# Substitutions at the interface of a nanobody with ribosomal protein L30

The target was bacterial 50S ribosomal protein L30: MPLRLQINAVLQSERFLDKMSKKLLITQTKSGIGYKPKAKKTLIALGLRKMNQTVEQNDTPQIRGMIRVVDYLLKVEEA

The starting binder was a nanobody of 125 residues: DVQLVESGGGLVQPGGSLRLSCAASGRTFSNAPMGWFRQAPGKAREFVVAILGGGIKFDAVSLEGRFTISRDNAKNTVYLQINSLRPEDTAVYYCASITLTRDSSGRLTGEADYWGQGTLVTVSS

Predicted starting complex, target first:
Amino acid sequence: MPLRLQINAVLQSERFLDKMSKKLLITQTKSGIGYKPKAKKTLIALGLRKMNQTVEQNDTPQIRGMIRVVDYLLKVEEA
Amino acid sequence: DVQLVESGGGLVQPGGSLRLSCAASGRTFSNAPMGWFRQAPGKAREFVVAILGGGIKFDAVSLEGRFTISRDNAKNTVYLQINSLRPEDTAVYYCASITLTRDSSGRLTGEADYWGQGTLVTVSS
């Protein structure tokens, strides 16, 4: 089985989805072209480097603050 | 660019334990998903275990929890603890970075993108 399929099978399994409880999944849903340097730095600090990328983060005041700076570029999913 | 260097492989007896290290250089991998993979002689490379940026860990179910990943962001290093070693665990072990994306159907997908050179673990009596 190709490695991509092995990884995806786990990421889409009920076992993995149960582990995502109380975590934030943050997806960059809009292109970063043309936005301000502060927004670019904030995306990088969240671990986001390209459109459609998703990061898993703990729900902390610091992470929530970063999300607020760039919320128009993101989709945030909670458990 | 990123370089990943695995270390800690060697010859061990069945039932033993071993800790592998994966040191990253060229940039900080804080919050980046990282994983361990292995390739046994004559077999395809397979997924072992991963850790996500927020600390969630997941493994291949068939490994029965004998493989534990951990991360030290201050050292930019990821570890693999292997317990209760069996001859079937003989393989070259690789670390890799993983990028997670949502596909057009909204499903979470992942791909290993940067790879280390591998470290050999041999389990033999």
């Amino acid at each position: 089985m190709p490695l991509r399929l092995q990884i995806n099978a786990v990421l889409q399994s009920e076992r993995f989805l149960d582990k995502m409880s109380k975590k934030l999944l943050i997806t960059q849903t809009k292109s970063g072209i043309g936005y301000k340097p502060k927004a670019k730095k904030t995306l990088i600090a969240l671990g986001l480097r390209k459109m459609n990328q998703t990061v898993e983060q703990n729900d902390t005041p610091q992470i929530r603050g970063m999300i607020r700076v760039v919320d128009y570029l993101l989709k945030v999913e909670e458990a | 660019d990123v370089q990943l260097v695995e270390s800690g492989g060697g010859l061990v007896q069945p039932g033993g334990s071993l800790r592998l290290s994966c040191a990253a250089s060229g940039r900080t991998f804080s919050n980046a998903p990282m994983g361990w993979f292995r390739q046994a002689p004559g077999k395809a490379r397979e997924f072992v275990v991963a850790i996500l940026g927020g600390g969630i860990k997941f493994d291949a179910v068939s490994l029965e929890g004998r493989f534990t990943i951990s991360r030290d962001n201050a050292k930019n290093t990821v570890y693999l603890q292997i317990n209760s070693l069996r001859p079937e665990d003989t393989a070259v072990y690789y670390c890799a970075s993983i990028t997670l994306t949502r596909d057009s159907s909204g499903r979470l997908t992942g791909e290993a993108d940067y790879w280390g050179q591998g470290t050999l673990v041999t389990v033999s009596s």

The site combined a helical surface, including target Leu3, Ile7, Leu11, Arg15 and Phe16, with a strand running through target Thr54 and Glu56. The binder's framework lay against the helical surface, while its CDR2 and CDR3 loops reached both features. Residues were numbered sequentially along each chain, not by an antibody scheme. All structures and binding effects were computed, and none was measured. Each round modified the best design so far, called the incumbent.

## 1. Gly54→Asn

The binder was modified through Gly54→Asn in CDR2, and its predicted affinity fell sharply. The glycine backbone had hydrogen-bonded to target Lys23, Glu56 and Asn58. The variant could not be placed reliably, suggesting that asparagine fitted poorly so close to the strand.

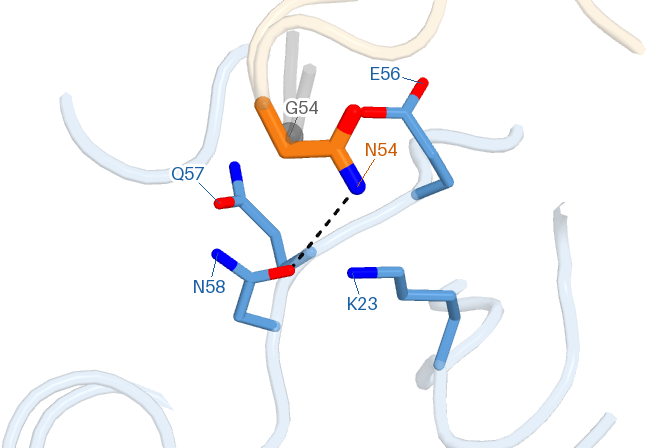
Gly54→Asn beside target Lys23, Glu56, Gln57 and Asn58, with the old residue gray, the new one orange and the target's residues blue. Each close-up shows one of several predicted models, with close polar atoms joined by dashes; the text goes by what most predictions agree on, which may be fewer bonds.

## 2. Leu108→Gly

Binding was examined for Leu108→Gly in CDR3, and the prediction was a large loss relative to the incumbent. The leucine had rested against target Phe16 and Thr54, its backbone bonded to target Gln12. No dependable binding mode remained, perhaps because glycine both removed nonpolar surface and loosened the loop.

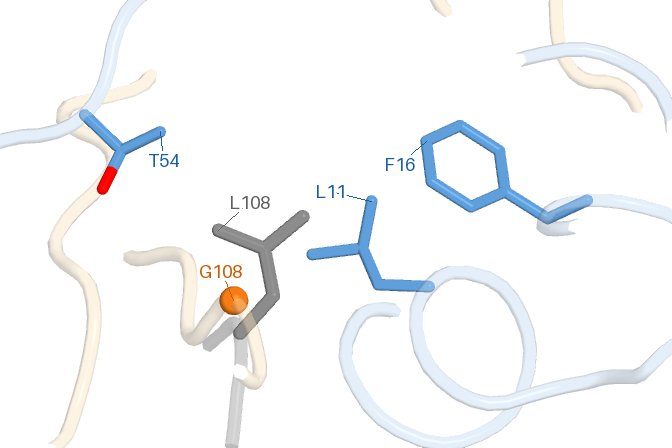
Leu108→Gly, superimposed on the earlier pose, with target Leu11, Phe16 and Thr54.

## 3. Phe58→Lys

Versus the incumbent, the Phe58→Lys variant was predicted to be a far weaker binder. This CDR2 ring had touched target Val10, Leu11 and Phe16. The variant's placement was uncertain, but a charge would plausibly be costly in so hydrophobic a patch.

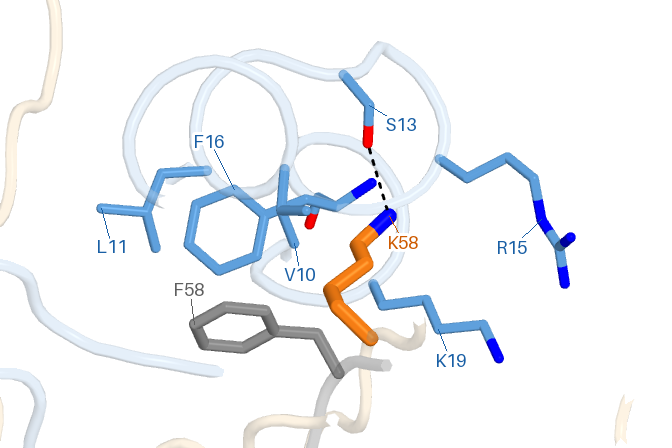
Phe58→Lys with target Val10, Leu11, Arg15, Phe16 and Lys19.

## 4. Leu108→Asp

With Leu108→Asp, modelled affinity dropped steeply. The leucine's contacts with target Phe16 and Thr54 gave way to an ill-defined complex. Aspartate probably could not shed its water favorably beside an aromatic ring.

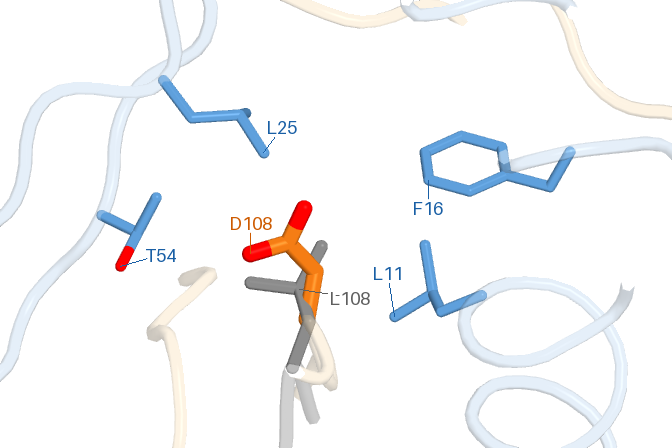
Leu108→Asp, superimposed on the earlier pose, with target Leu11, Phe16, Leu25 and Thr54.

## 5. Gly110→Phe

For Gly110→Phe in CDR3, the computed result was a loss of binding. The glycine's backbone bond to target Asn8 was replaced by one to target Ile7, and the new residue met target Ala9. The binder shifted, gaining a salt bridge from its Glu111 to target Lys50 but losing the contacts of framework Phe37 and Arg45 with target Leu3. Accommodating the ring apparently cost more than the new contacts returned.

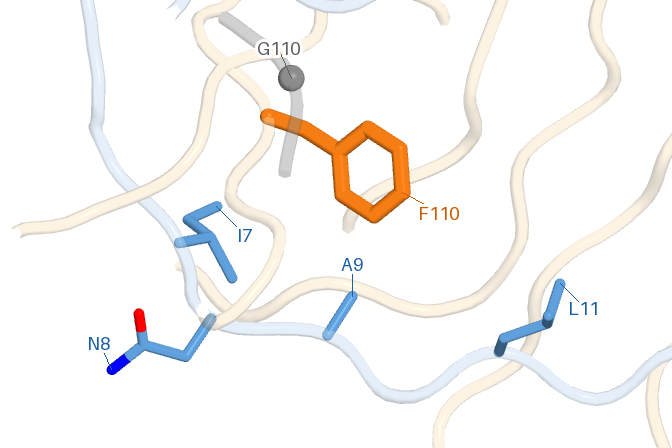
Gly110→Phe with target Ile7, Asn8, Ala9 and Leu11.

## 6. Gly53→Asn + Gly54→Ser

Against the incumbent, still the starting design, Gly53→Asn + Gly54→Ser was predicted to bind more strongly, and both substitutions were kept. Binder Gly53 had only grazed target Glu56, whereas Asn53 lay against target Val55 and Glu56 and hydrogen-bonded to the latter. Binder Ser54 preserved the backbone pairing with Glu56, added a side-chain bond to it and touched target Gln57. This richer polar network may have outweighed the contacts that CDR3 lost with target Asn52, although neither substitution could be credited alone.

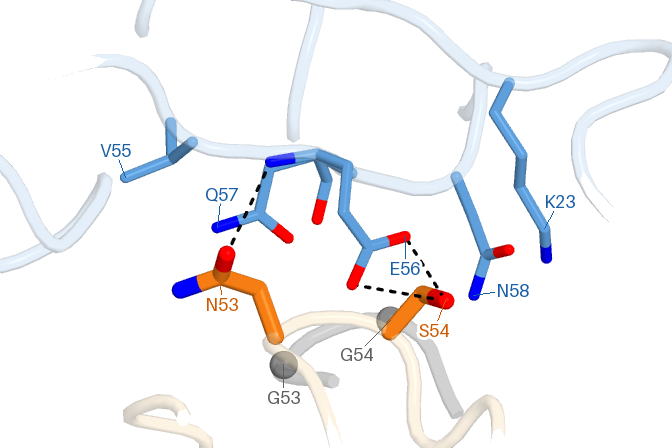
Gly53→Asn + Gly54→Ser with target Lys23, Val55, Glu56, Gln57 and Asn58.

## 7. Leu108→Ala

The new incumbent was modified through Leu108→Ala, and its predicted affinity fell. Alanine kept the backbone bond to target Gln12 but no longer reached target Phe16 or Thr54. Together with the glycine and aspartate variants, this suggested a need for a sizeable nonpolar side chain.

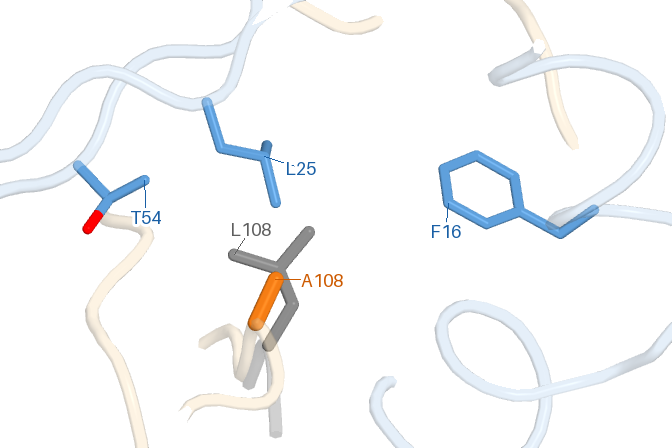
Leu108→Ala with target Phe16, Leu25 and Thr54.

## 8. Ile56→Leu

Binding was examined for Ile56→Leu in CDR2, and a predicted gain made this variant the incumbent. Isoleucine had lain against target Lys19 and Lys23, whereas leucine met target Phe16, Lys19 and Glu56. Binder Ser54 also acquired a hydrogen bond to target Lys23. Moving the branch point outward probably let the side chain fit better between helix and strand.

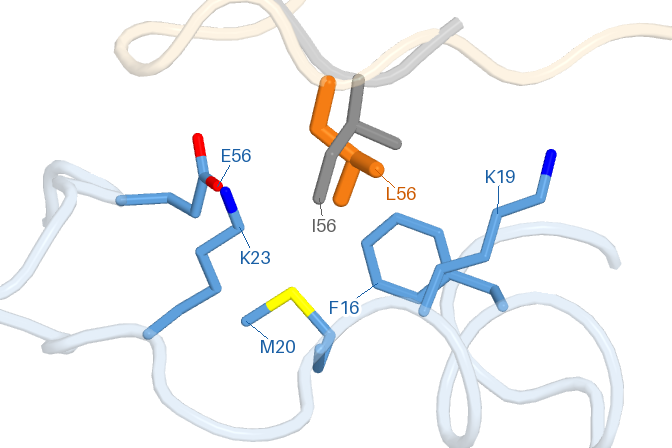
Ile56→Leu with target Phe16, Lys19, Met20, Lys23 and Glu56.

## 9. Thr101→Trp

Versus the incumbent, Thr101→Trp was expected to bind about equally well, and it was not adopted. Both residues at this CDR3 position merely brushed target Asn52 and Thr54, so the added bulk seemed to go unused.

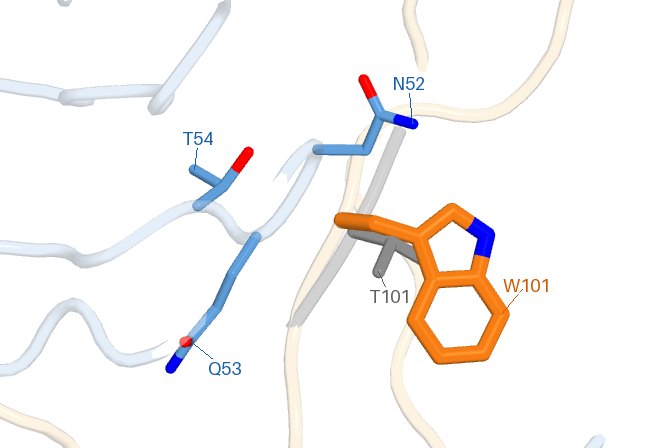
Thr101→Trp with target Asn52, Gln53 and Thr54.

## 10. Leu100→Thr

Introducing Leu100→Thr in CDR3 lowered the modelled affinity. Backbone pairing with target Thr54 survived, but the leucine's packing against that residue was exchanged for a hydrogen bond to its backbone. The polar contact apparently did not repay the lost nonpolar surface, and leucine stayed.

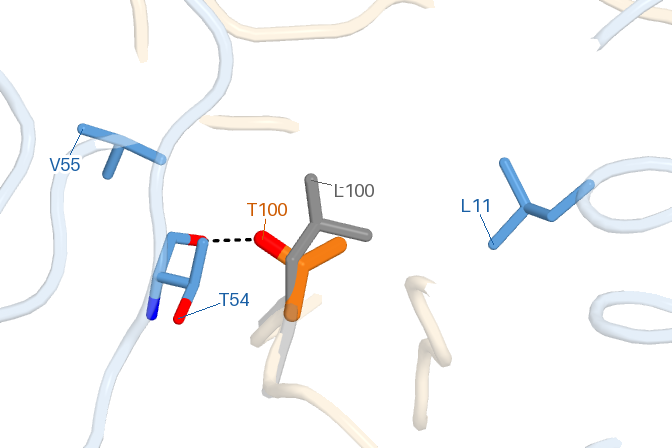
Leu100→Thr with target Leu11, Thr54 and Val55.

## 11. Arg102→Leu

For Arg102→Leu in CDR3, the computed result was a gain in binding, and the substitution was carried forward. Arginine had touched target Leu25 and formed a salt bridge with target Glu77. Leucine instead settled on target Thr54, which binder Leu100 and Leu108 ceased to contact, while Leu108 reached target Leu25. The salt bridge may have been worth little, given the cost of desolvating and ordering a long charged side chain.

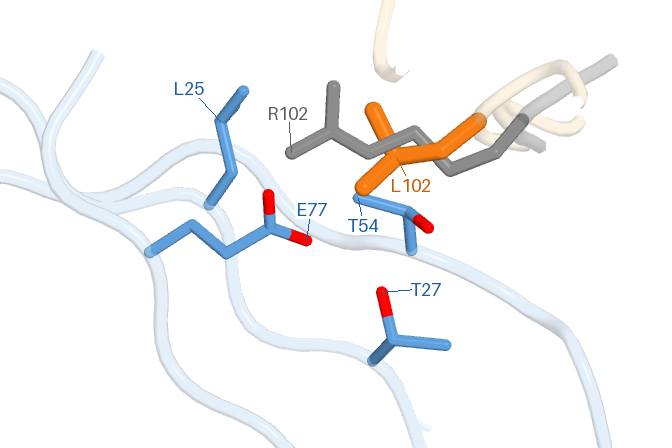
Arg102→Leu with target Leu25, Thr27, Thr54 and Glu77.

## 12. Ser54→Thr

Compared with the incumbent, Ser54→Thr was the weaker binder in prediction. Threonine still hydrogen-bonded to target Glu56, but lost the backbone-to-backbone pairing with it and the bond to target Lys23. Its extra methyl group probably hindered close approach to the strand, and a new salt bridge from binder Asp113 to target Lys50 did not compensate.

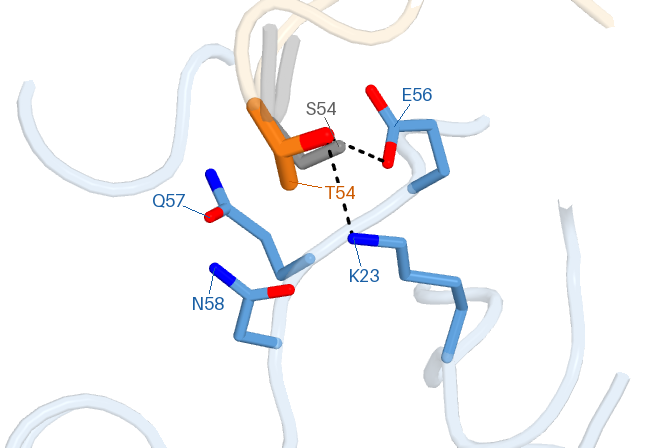
Ser54→Thr with target Lys23, Glu56, Gln57 and Asn58.

## 13. Phe58→Ala

The binder was modified through Phe58→Ala, and its predicted affinity rose, giving a new incumbent. Of the ring's contacts with target Val10, Leu11 and Phe16, alanine retained only the last. Binder Leu56 gained target Met20, while binder Leu108 lost target Phe16 and Leu25. These contacts did not readily explain the gain, but the outcome suggested that lysine had suffered from its charge or length rather than from the missing ring.

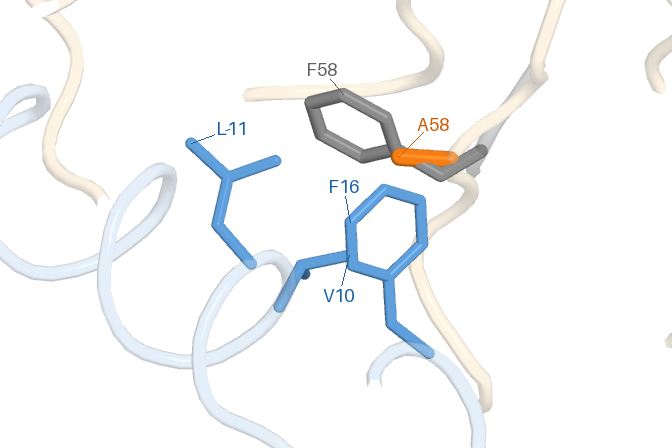
Phe58→Ala with target Val10, Leu11 and Phe16.

## 14. Ser54→Asn

Binding was examined for Ser54→Asn, and a large loss was predicted. The residue abandoned target Lys23, Glu56 and Gln57 for target Asp59, Pro61 and Arg64, and binder Leu52 also left Glu56. As in the first round, asparagine seemed too large to sit against the strand.

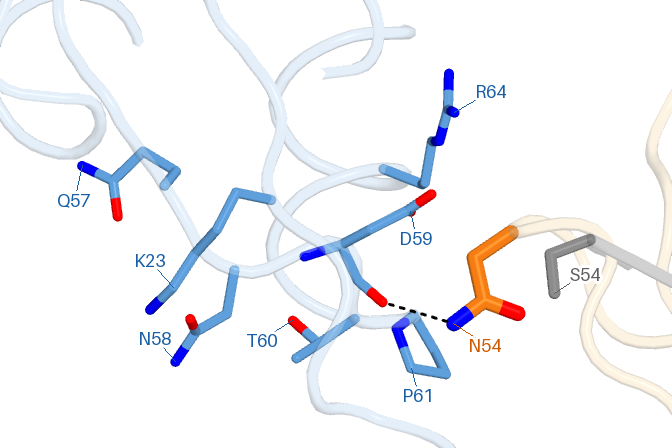
Ser54→Asn with target Lys23, Gln57, Asp59, Pro61 and Arg64.

## 15. Asp59→Lys

Versus the incumbent, the CDR2 variant Asp59→Lys was expected to bind far more weakly. The aspartate had held target Arg15 through a salt bridge and a backbone hydrogen bond. Lysine lost both and only skimmed target Val10, consistent with repulsion between the two positive side chains.

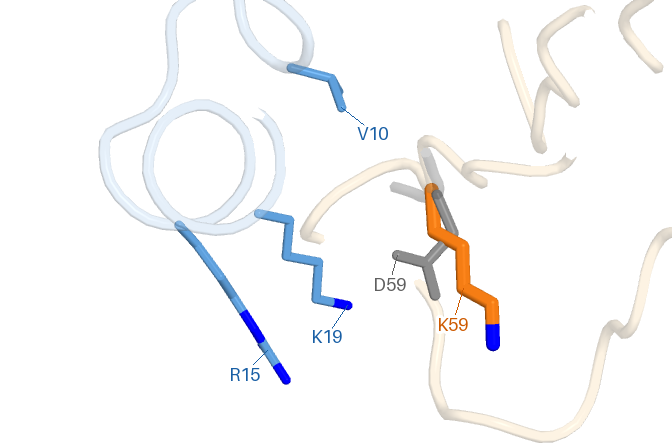
Asp59→Lys with target Val10, Arg15 and Lys19.

## 16. Thr101→His

With Thr101→His, predicted affinity held roughly steady, and the incumbent stood. Histidine bonded to the backbone of target Asn52, which threonine had scarcely touched. Such a peripheral bond may simply have replaced one to water.

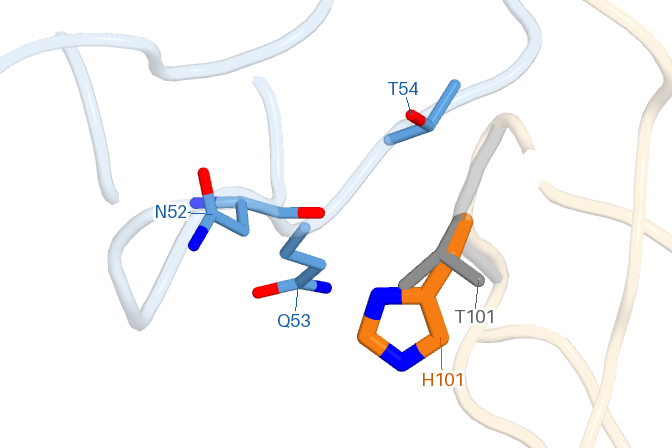
Thr101→His with target Asn52, Gln53 and Thr54.

## The final design and the target's preferences

The best design carried Gly53→Asn + Gly54→Ser + Ile56→Leu + Phe58→Ala + Arg102→Leu. Its interface was modelled with confidence, and its predicted binding was far better than that of the starting design.

Its sequence was: DVQLVESGGGLVQPGGSLRLSCAASGRTFSNAPMGWFRQAPGKAREFVVAILNSGLKADAVSLEGRFTISRDNAKNTVYLQINSLRPEDTAVYYCASITLTLDSSGRLTGEADYWGQGTLVTVSS

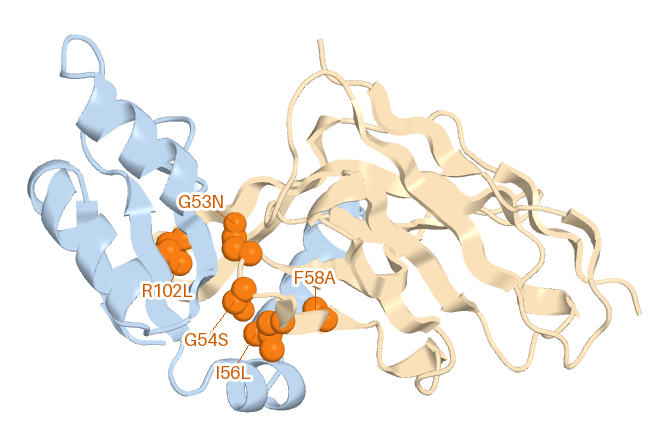
The final complex, with the target pale blue, the binder pale orange and the substituted side chains as orange spheres.

The predictions favored a binder that paired with the target strand, through Asn53 and Ser54 at target Glu56 and the Leu100 backbone at target Thr54. On the helical surface they favored an acidic binder residue 59 opposite target Arg15. Framework Phe37, Arg45, Phe47 and Trp115 covered target Leu3, Ile7 and Val10, although these binder positions were never varied. Leucine was preferred at binder positions 56, 100, 102 and 108, and alanine at 58, while position 101 tolerated both replacements without benefit. The predictions disfavored side chains larger than serine at 54, lysine at 58 or 59, threonine at 100, small or acidic residues at 108, and a bulky ring at 110.